Designing an antibody Fv against a Butyrivibrio crossotus FHA domain protein

The target is an FHA domain protein from Butyrivibrio crossotus, and the sequence used may cover just one domain of it. Its site combines strands with neighbouring loops and mixes aromatic, aliphatic and charged residues.

Target sequence: MDSESLNKRGYIEGIRGVYAGYIIELEQGEQLIIGSSGSEANLVIRSDNVSSMHCVITCNGIVGSYIVTDFSKEGTYLSDGTRLSYGNPAIVPANTIVYIGDIENAFKVR

Starting Fv: VH: EVKLDETGGGLVQPGRPMKLSCVASGFTFSEFIMNWVRQSPEKGLEWVAQIRYKSAGSETYYSDSVKGRFTISRDDSKSSVYLQMNNLRVEDMGIYYCTGHRSRANYWGQGTSVTVSS VL: DVVMTQTPLSLPVSLGDQASISCRSSQSILDYNPFLSLRWYLQKPGQSPKVLIYKVSKLYSGVPDRFSGSGSGTDFTLKISRVEAEDLGVYFCSQDDLPSVTFGGGTKLEIK

Predicted structure:
Amino acid sequence: MDSESLNKRGYIEGIRGVYAGYIIELEQGEQLIIGSSGSEANLVIRSDNVSSMHCVITCNGIVGSYIVTDFSKEGTYLSDGTRLSYGNPAIVPANTIVYIGDIENAFKVR
Amino acid sequence: EVKLDETGGGLVQPGRPMKLSCVASGFTFSEFIMNWVRQSPEKGLEWVAQIRYKSAGSETYYSDSVKGRFTISRDDSKSSVYLQMNNLRVEDMGIYYCTGHRSRANYWGQGTSVTVSS
Amino acid sequence: DVVMTQTPLSLPVSLGDQASISCRSSQSILDYNPFLSLRWYLQKPGQSPKVLIYKVSKLYSGVPDRFSGSGSGTDFTLKISRVEAEDLGVYFCSQDDLPSVTFGGGTKLEIK
């Protein structure tokens, strides 16, 4: 019971852009690294508005929340209008939309 | 029990139209990306068309071999996806599968056969 | 345009044998979403394809643990540790090349 809640997976749904409608499962300890370069990122968005290594998303399986850390030039934005501070991990609750560079690349952390 | 039930196949002459239907049950159809995939002995499994769900923008996509001739659509109130095929060619013949995808869920129907012959 | 190449095209076996099926991608998987991309399917005679493996190596629920997947980059392998009669059929790999899906040509697993 306790070990199952500690191993709860994250789900990241593409809302807009090339991944719209796709759901990415993120296990405990996995990093989703979003960026424009396949040598630096494991989720690639080829766009001038996306840094080569743009942001990193991990899940917090215990509390059903996510940690998003921006490493971009263009910005990582939340649906409440917040622009994330460069390099500072942010706790992001479920059902928040995360914008990668602009409104054309959006993901919902579920 | 998940089910995807394709209908509408059969014999058709080259140049004529045909419409395929697929009715889904056992899952939340309105949250799934839906595709048509066809299978022939010569070309194997080929992706044909995709339609994304409403909250993901409802966009449609087509393989180059069918673009301009085929139209995918969906009706979430009927849990149904459709493929309108116009100006059919012999190379379009095969078994057409309706497929659904969400996260790891990957569902396939049993297929409907399309024979294009004079 | 991604091409998936499977070898062998036909793999004759005796029941109880180990089987190994190869799938090579014309482009590295690292350029695509690695969490969703590489799957393996089994199509039994008269049936539609059914998924066995996603994310290169993860088994779908109900798939026996005698199946395993591995690989990275362009080269991927499906192994069956001890072939049973229910495992016979055609195996396909696939890779998402959004929005399309590209399938391998298939490997027929059949009795010698």
């Amino acid at each position: 019971m306790d070990s199952e809640s500690l191993n709860k997976r994250g789900y990241i749904e593409g809302i807009r852009g090339v991944y719209a409608g796709y759901i990415i499962e993120l296990e405990q300890g996995e990093q989703l690294i979003i960026g424009s370069s396949g040598s630096e990122a494991n989720l690639v968005i080829r766009s001038d508005n996306v840094s080569s290594m743009h942001c990193v998303i991990t899940c917090n399986g215990i509390v059903g929340s996510y940690i998003v850390t921006d490493f971009s030039k263009e910005g990582t934005y939340l649906s409440d209008g917040t622009r994330l501070s460069y390099g500072n991990p942010a706790i992001v609750p479920a059902n928040t939309i995360v914008y990668i560079g602009d409104i054309e690349n959006a993901f919902k952390v579920r | 029990e998940v089910k995807l039930d394709e209908t509408g196949g059969g014999l058709v002459q080259p140049g004529r139209p045909m419409k395929l239907s697929c009715v889904a049950s056992g899952f939340t159809f309105s949250e799934f990306i839906m595709n048509w995939v066809r299978q022939s002995p010569e070309k194997g499994l080929e992706w044909v068309a995709q339609i994304r769900y409403k909250s993901a923008g409802s966009e449609t996509y087509y393989s180059d071999s069918v673009k301009g001739r085929f139209t995918i659509s969906r009706d979430d109130s009927k849990s149904s996806v459709y493929l309108q095929m116009n100006n059919l060619r012999v190379e379009d013949m095969g078994i057409y599968y309706c497929t659904g995808h969400r996260s790891r869920a990957n569902y396939w129907g049993q297929g409907t056969s399309v024979t294009v012959s004079s | 345009d991604v091409v998936m190449t499977q070898t062998p095209l036909s793999l004759p076996v005796s029941l109880g044998d180990q089987a190994s099926i190869s799938c090579r991608s014309s482009q590295s998987i690292l350029d695509y979403n690695p969490f969703l991309s590489l799957r393996w399917y089994l199509q039994k005679p008269g049936q539609s394809p059914k998924v066995l493996i996603y994310k290169v190596s993860k088994l779908y629920s109900g798939v026996p643990d005698r199946f395993s997947g591995s690989g990275s980059g362009t080269d991927f392998t499906l192994k069956i540790s001890r072939v049973e009669a229910e495992d016979l059929g055609v195996y396909f790999c696939s890779q998402d090349d959004l929005p399309s899906v590209t399938f391998g040509g298939g490997t027929k697993l059949e009795i010698k």

Numbering is sequential along each chain. All structures and binding outcomes here are computed, not measured. Each trial is compared with the baseline, the best design so far.

1. Proline in place of light-chain Leu98, in CDR-L3, is predicted to strengthen binding. Both residues rest against target Tyr19 and Tyr22, while light-chain Lys58 loses its salt bridge to target Glu27. These contacts do not explain the gain, though a more compact side chain may fit better. Pro98 joins the baseline.

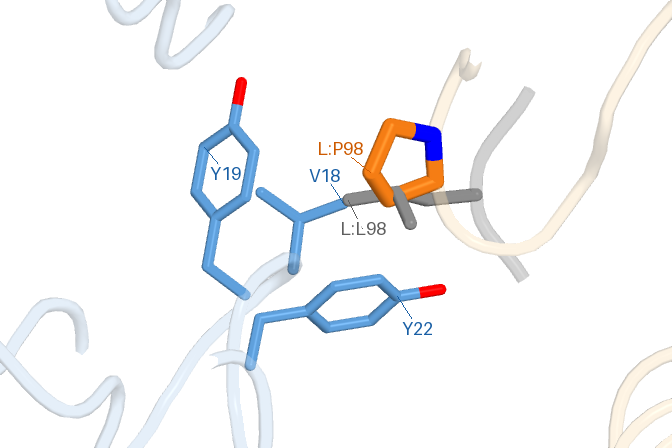
Proline in place of light-chain Leu98 beside target Tyr19 and Tyr22, with the old side chain gray, the new one orange and the target blue. These views use one predicted model apiece and draw its polar contacts as dashes; only those that persist from model to model count as bonds in the text.

2. With isoleucine in place of heavy-chain Arg52, in CDR-H2, the design is far less likely to bind, by the model. Arginine hydrogen-bonds to the backbone of target Val18 and Ala20 and lies against Tyr22. Isoleucine, shorter and nonpolar, only grazes target Ala20 and Gly21. The lost bonds probably explain the drop, and Arg52 stays.

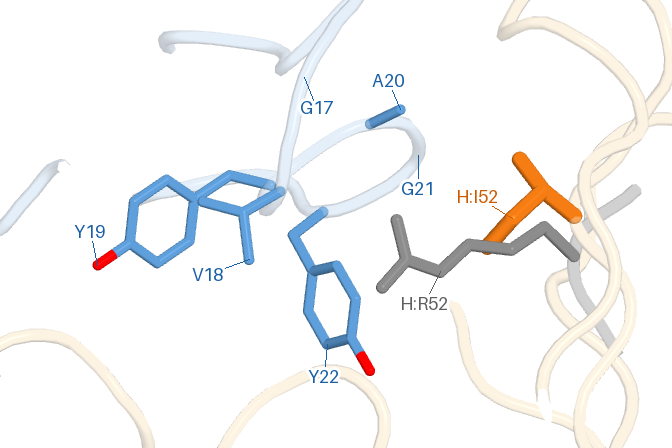
Isoleucine in place of heavy-chain Arg52, near target Val18, Ala20 and Tyr22.

3. The light chain takes glutamate in place of Leu30, phenylalanine in place of Ser37 and leucine in place of Asp96, and the predicted effect is positive. In CDR-L1, Glu30 forms a backbone hydrogen bond with target Gly38, which leucine only brushed, and Phe37 reaches target Tyr19 and Leu43. In CDR-L3, Leu96 meets target Tyr22. Neither Ser37 nor Asp96 made lasting contact, so better hydrophobic coverage plausibly helps. Light-chain Asp31 and Asn33 also gain hydrogen bonds, to target Arg46 and Gly38 respectively. This trial cannot divide the credit, and all three substitutions enter the baseline.

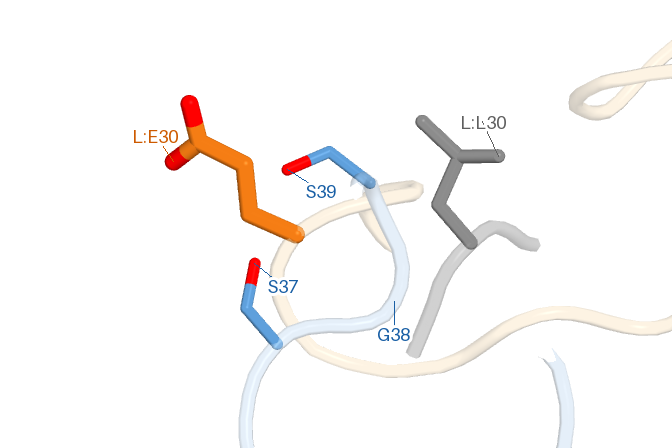
Glutamate in place of light-chain Leu30 beside target Ser37, Gly38 and Ser39, with the old binder laid onto the new pose.

4. Glutamine in place of light-chain Phe37 is predicted to weaken binding. The ring's contacts with target Tyr19 and Leu43 disappear, and the pose shifts, with CDR-L1 losing hydrogen bonds to target Gly38, Ser39 and Arg46. A polar amide seems a poor match for this hydrophobic patch. Phe37 is kept.

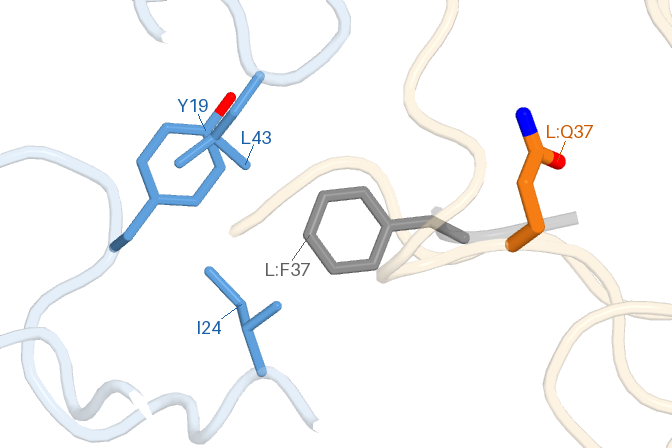
Glutamine in place of light-chain Phe37, near target Tyr19, Ile24 and Leu43.

5. A heavy chain with proline in place of Ile33, asparagine in place of Ser103 and lysine in place of Arg104 is predicted to bind more weakly. In CDR-H1, Ile33 covers target Gly21 and Tyr22, whereas proline only skims Gly21. In CDR-H3, Asn103 touches target Tyr11 as well as Ile23 but lacks serine's hydrogen bond to Glu25, and Lys104 preserves the salt bridge to that glutamate. Heavy-chain Arg52 also comes off target Tyr22. Thinner packing on this tyrosine may be the cost, though no substitution is isolated. The baseline stands.

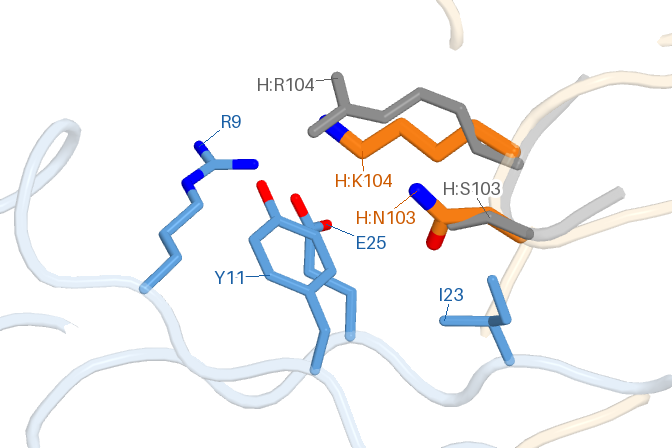
Asparagine and lysine in place of heavy-chain Ser103 and Arg104, near target Tyr11, Ile23 and Glu25.

6. The predicted effect is negative for phenylalanine in place of heavy-chain Tyr53, threonine in place of heavy-chain Ser103 and glycine in place of light-chain Glu30. Phe53, in CDR-H2, still lies on target Gly21 but loses tyrosine's hydrogen bonds to it and to Glu13. Thr103 trades the bond to target Glu25 for contact with Tyr11. Gly30 loses the backbone bond with target Gly38, the pose shifts, and other CDR-L1 hydrogen bonds break. Flexible glycine may loosen that loop, but the cause is uncertain. None is retained.

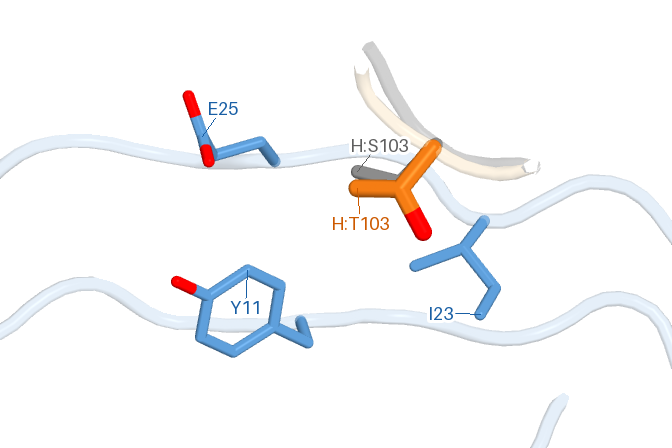
Threonine in place of heavy-chain Ser103, near target Tyr11, Ile23 and Glu25.

7. With glycine in place of heavy-chain Arg102, lysine in place of heavy-chain Arg104 and methionine in place of light-chain Pro99, the Fv is predicted to bind much more weakly. Gly102 gives up arginine's packing on target Ile23, although it also removes a positive charge near target Arg110. Lys104 now only brushes target Glu25, without the salt bridge. Met99 loses proline's faint contact with target Tyr22, and nearby light-chain Asp97 loses its salt bridge to target Arg46. Both CDR3 loops may be disturbed, and the set is dropped.

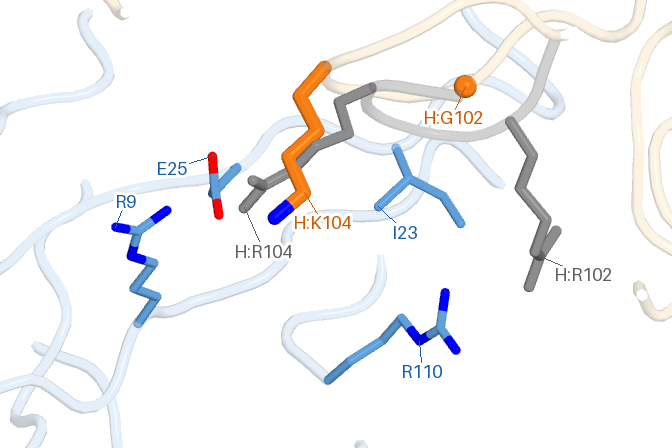
Glycine and lysine in place of heavy-chain Arg102 and Arg104, near target Arg9, Ile23, Glu25 and Arg110.

8. Phenylalanine in place of heavy-chain Ala56, isoleucine in place of light-chain Leu36 and valine in place of light-chain Tyr54 make binding less likely, by the model. Phe56, in CDR-H2, presses on target Ile15 and Gly21, where alanine made little contact. Ile36, in CDR-L1, keeps target Ile24 but exchanges Asn42 and Leu43 for Leu32. Val54, in the framework, loses tyrosine's glancing contacts with target Arg9 and Glu25. The contacts point to no clear culprit, and the baseline is unchanged.

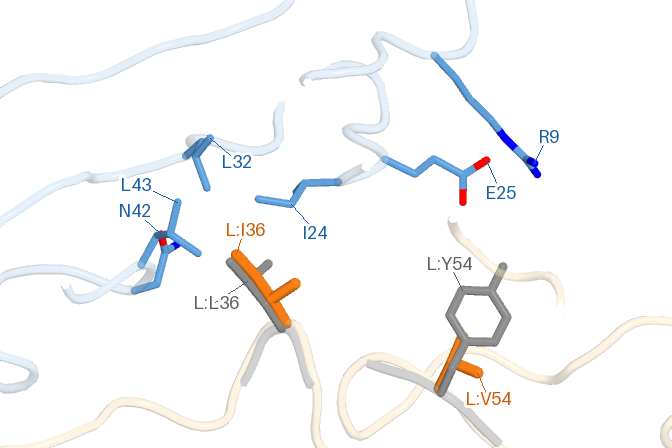
Isoleucine and valine in place of light-chain Leu36 and Tyr54, near target Ile24, Glu25, Leu32, Asn42 and Leu43.

9. Leucine in place of light-chain Phe37 has a strongly negative predicted effect. Like glutamine, it fails to hold target Tyr19 and Leu43, and light-chain Leu36 also slips off target Asn42. Hydrophobicity alone thus seems insufficient, and the reach and flat face of the ring probably matter. Phe37 remains.

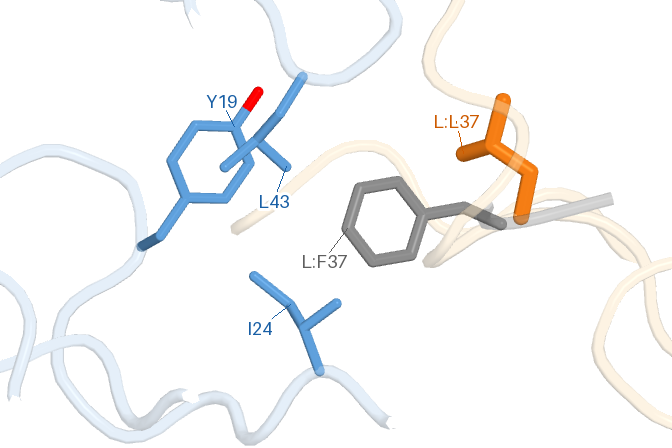
Leucine in place of light-chain Phe37, near target Tyr19, Ile24 and Leu43.

10. With asparagine in place of heavy-chain Tyr53, the design is predicted to bind more tightly. Tyrosine hydrogen-bonds to target Glu13 and the Gly21 backbone, whereas asparagine hardly reaches Gly21. The contacts do not account for the gain, but it suggests those bonds are dispensable and need not explain trial 6. Asn53 joins the baseline.

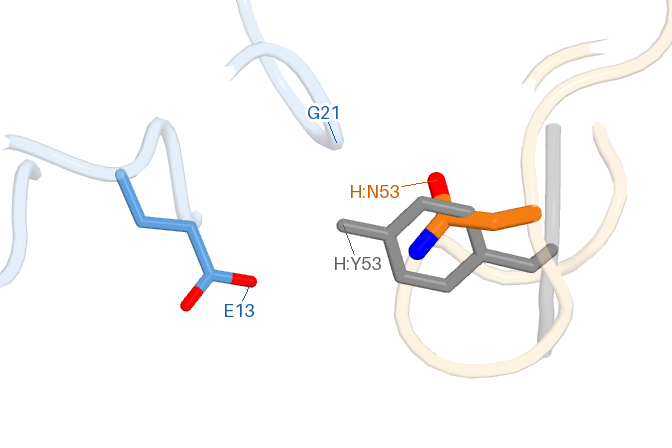
Asparagine in place of heavy-chain Tyr53, near target Glu13 and Gly21.

11. Alanine in place of light-chain Pro98 leaves predicted binding about the same. It touches target Tyr19 and Tyr22 just as proline does, so proline's earlier advantage over leucine may reflect small size more than rigidity. The baseline keeps Pro98.

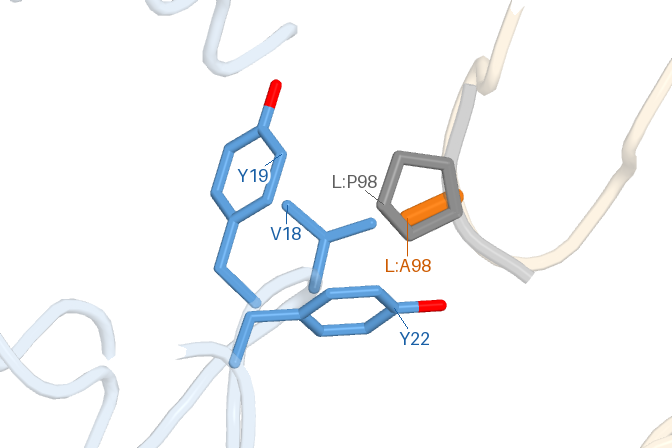
Alanine in place of light-chain Pro98, beside target Val18, Tyr19 and Tyr22.

12. Alanine in place of heavy-chain Ser103, with leucine in place of light-chain Glu30 and glutamate in place of light-chain Asp31, is predicted to weaken binding sharply. Ala103 still meets target Ile23, and the Glu31 backbone still bonds to target Arg46. Leu30 keeps the backbone bond with target Gly38 but loses the hydrogen bonds that glutamate makes to Ser37 and Ser39 in this baseline. Light-chain Ile29 and Asn33 also lose bonds to target Gly38. Damage to this polar network is a plausible but unisolated cause. All three are discarded.

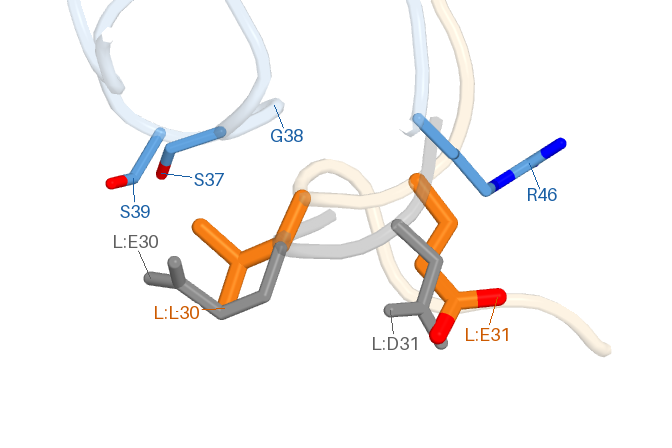
Leucine and glutamate in place of light-chain Glu30 and Asp31, near target Ser37, Gly38, Ser39 and Arg46.

13. For serine in place of heavy-chain Arg104, the predicted effect is roughly neutral. The salt bridge to target Glu25 goes, but so does the like charge near target Arg9, and the two may offset each other. Arg104 stays.

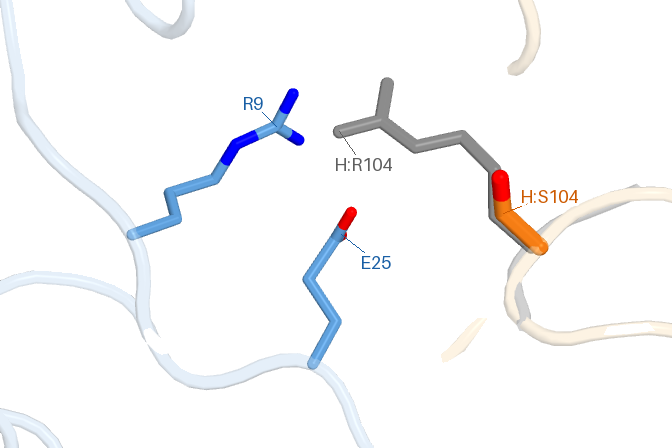
Serine in place of heavy-chain Arg104, near target Arg9 and Glu25.

14. Glycine in place of heavy-chain Gln50, in CDR-H2, leaves the design about as likely to bind, by the model. Glutamine's hydrogen bond to target Tyr22 is lost with nothing replacing it, so it apparently adds little. Gln50 is kept.

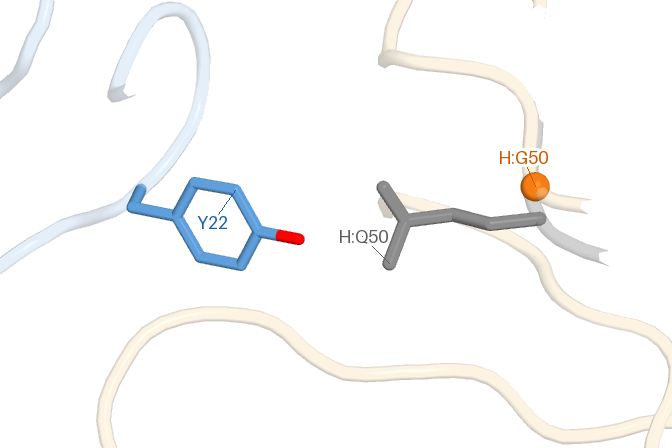
Glycine in place of heavy-chain Gln50, near target Tyr22.

15. Aspartate in place of light-chain Ile29, in CDR-L1, makes little difference to predicted binding. It keeps the backbone bond with target Ser39 but loses the one with Gly38, along with isoleucine's packing on both. Light-chain Tyr32 gains contact with target Val44, perhaps compensating, while light-chain Asp31 lets go of target Arg46. Ile29 remains.

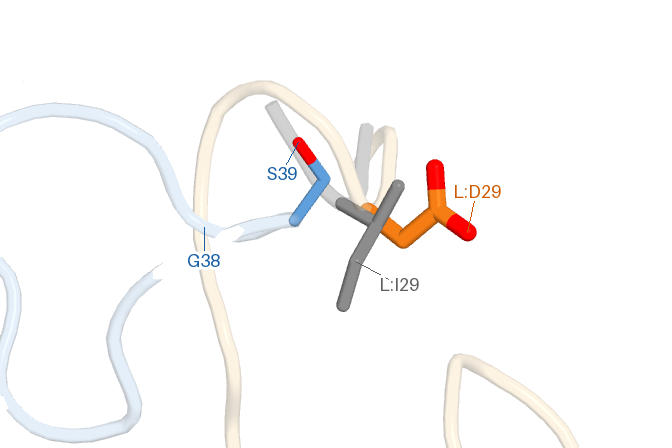
Aspartate in place of light-chain Ile29, beside target Gly38 and Ser39.

The best design is the baseline from trial 10, carrying heavy-chain Asn53 and light-chain Glu30, Phe37, Leu96 and Pro98. It is predicted to bind far more tightly than the starting Fv, and the model is confident in its interface.

Final Fv: VH: EVKLDETGGGLVQPGRPMKLSCVASGFTFSEFIMNWVRQSPEKGLEWVAQIRNKSAGSETYYSDSVKGRFTISRDDSKSSVYLQMNNLRVEDMGIYYCTGHRSRANYWGQGTSVTVSS VL: DVVMTQTPLSLPVSLGDQASISCRSSQSIEDYNPFLFLRWYLQKPGQSPKVLIYKVSKLYSGVPDRFSGSGSGTDFTLKISRVEAEDLGVYFCSQLDPPSVTFGGGTKLEIK

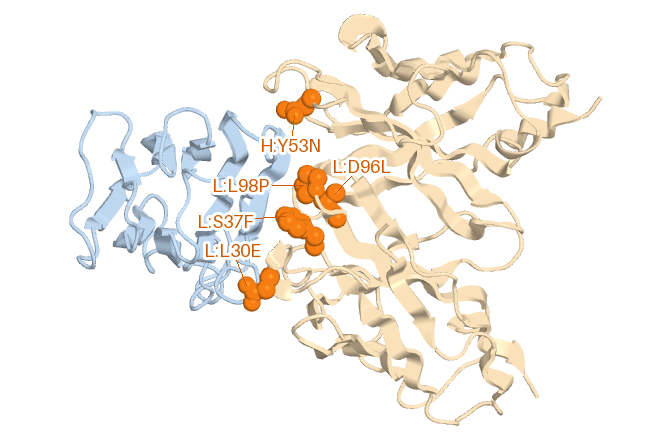
The whole final complex, with the target pale blue, the binder pale orange and side chains that differ from the start as orange spheres.

The predictions favor a binder that covers the hydrophobic patch of target Tyr19, Tyr22, Ile24 and Leu43 while hydrogen-bonding to the surrounding loops. The clearest preferences are an aromatic ring at light-chain 37 and a long hydrogen-bond donor, arginine, at heavy-chain 52 to reach the backbone of target Val18 and Ala20. Compact residues suit light-chain 98, and asparagine is preferred to tyrosine at heavy-chain 53. Combined substitutions give weaker support for light-chain Glu30 against target Ser37 to Ser39, light-chain Leu96 and heavy-chain Ile33 on target Tyr22, and heavy-chain Arg102 on target Ile23. Heavy-chain 50 and 104 and light-chain 29 each tolerate the single substitution tried. The predictions argue against leucine or glutamine at light-chain 37, isoleucine at heavy-chain 52 and, more tentatively, changes that strip CDR-L1 of its hydrogen bonds to the target's serine-rich loop.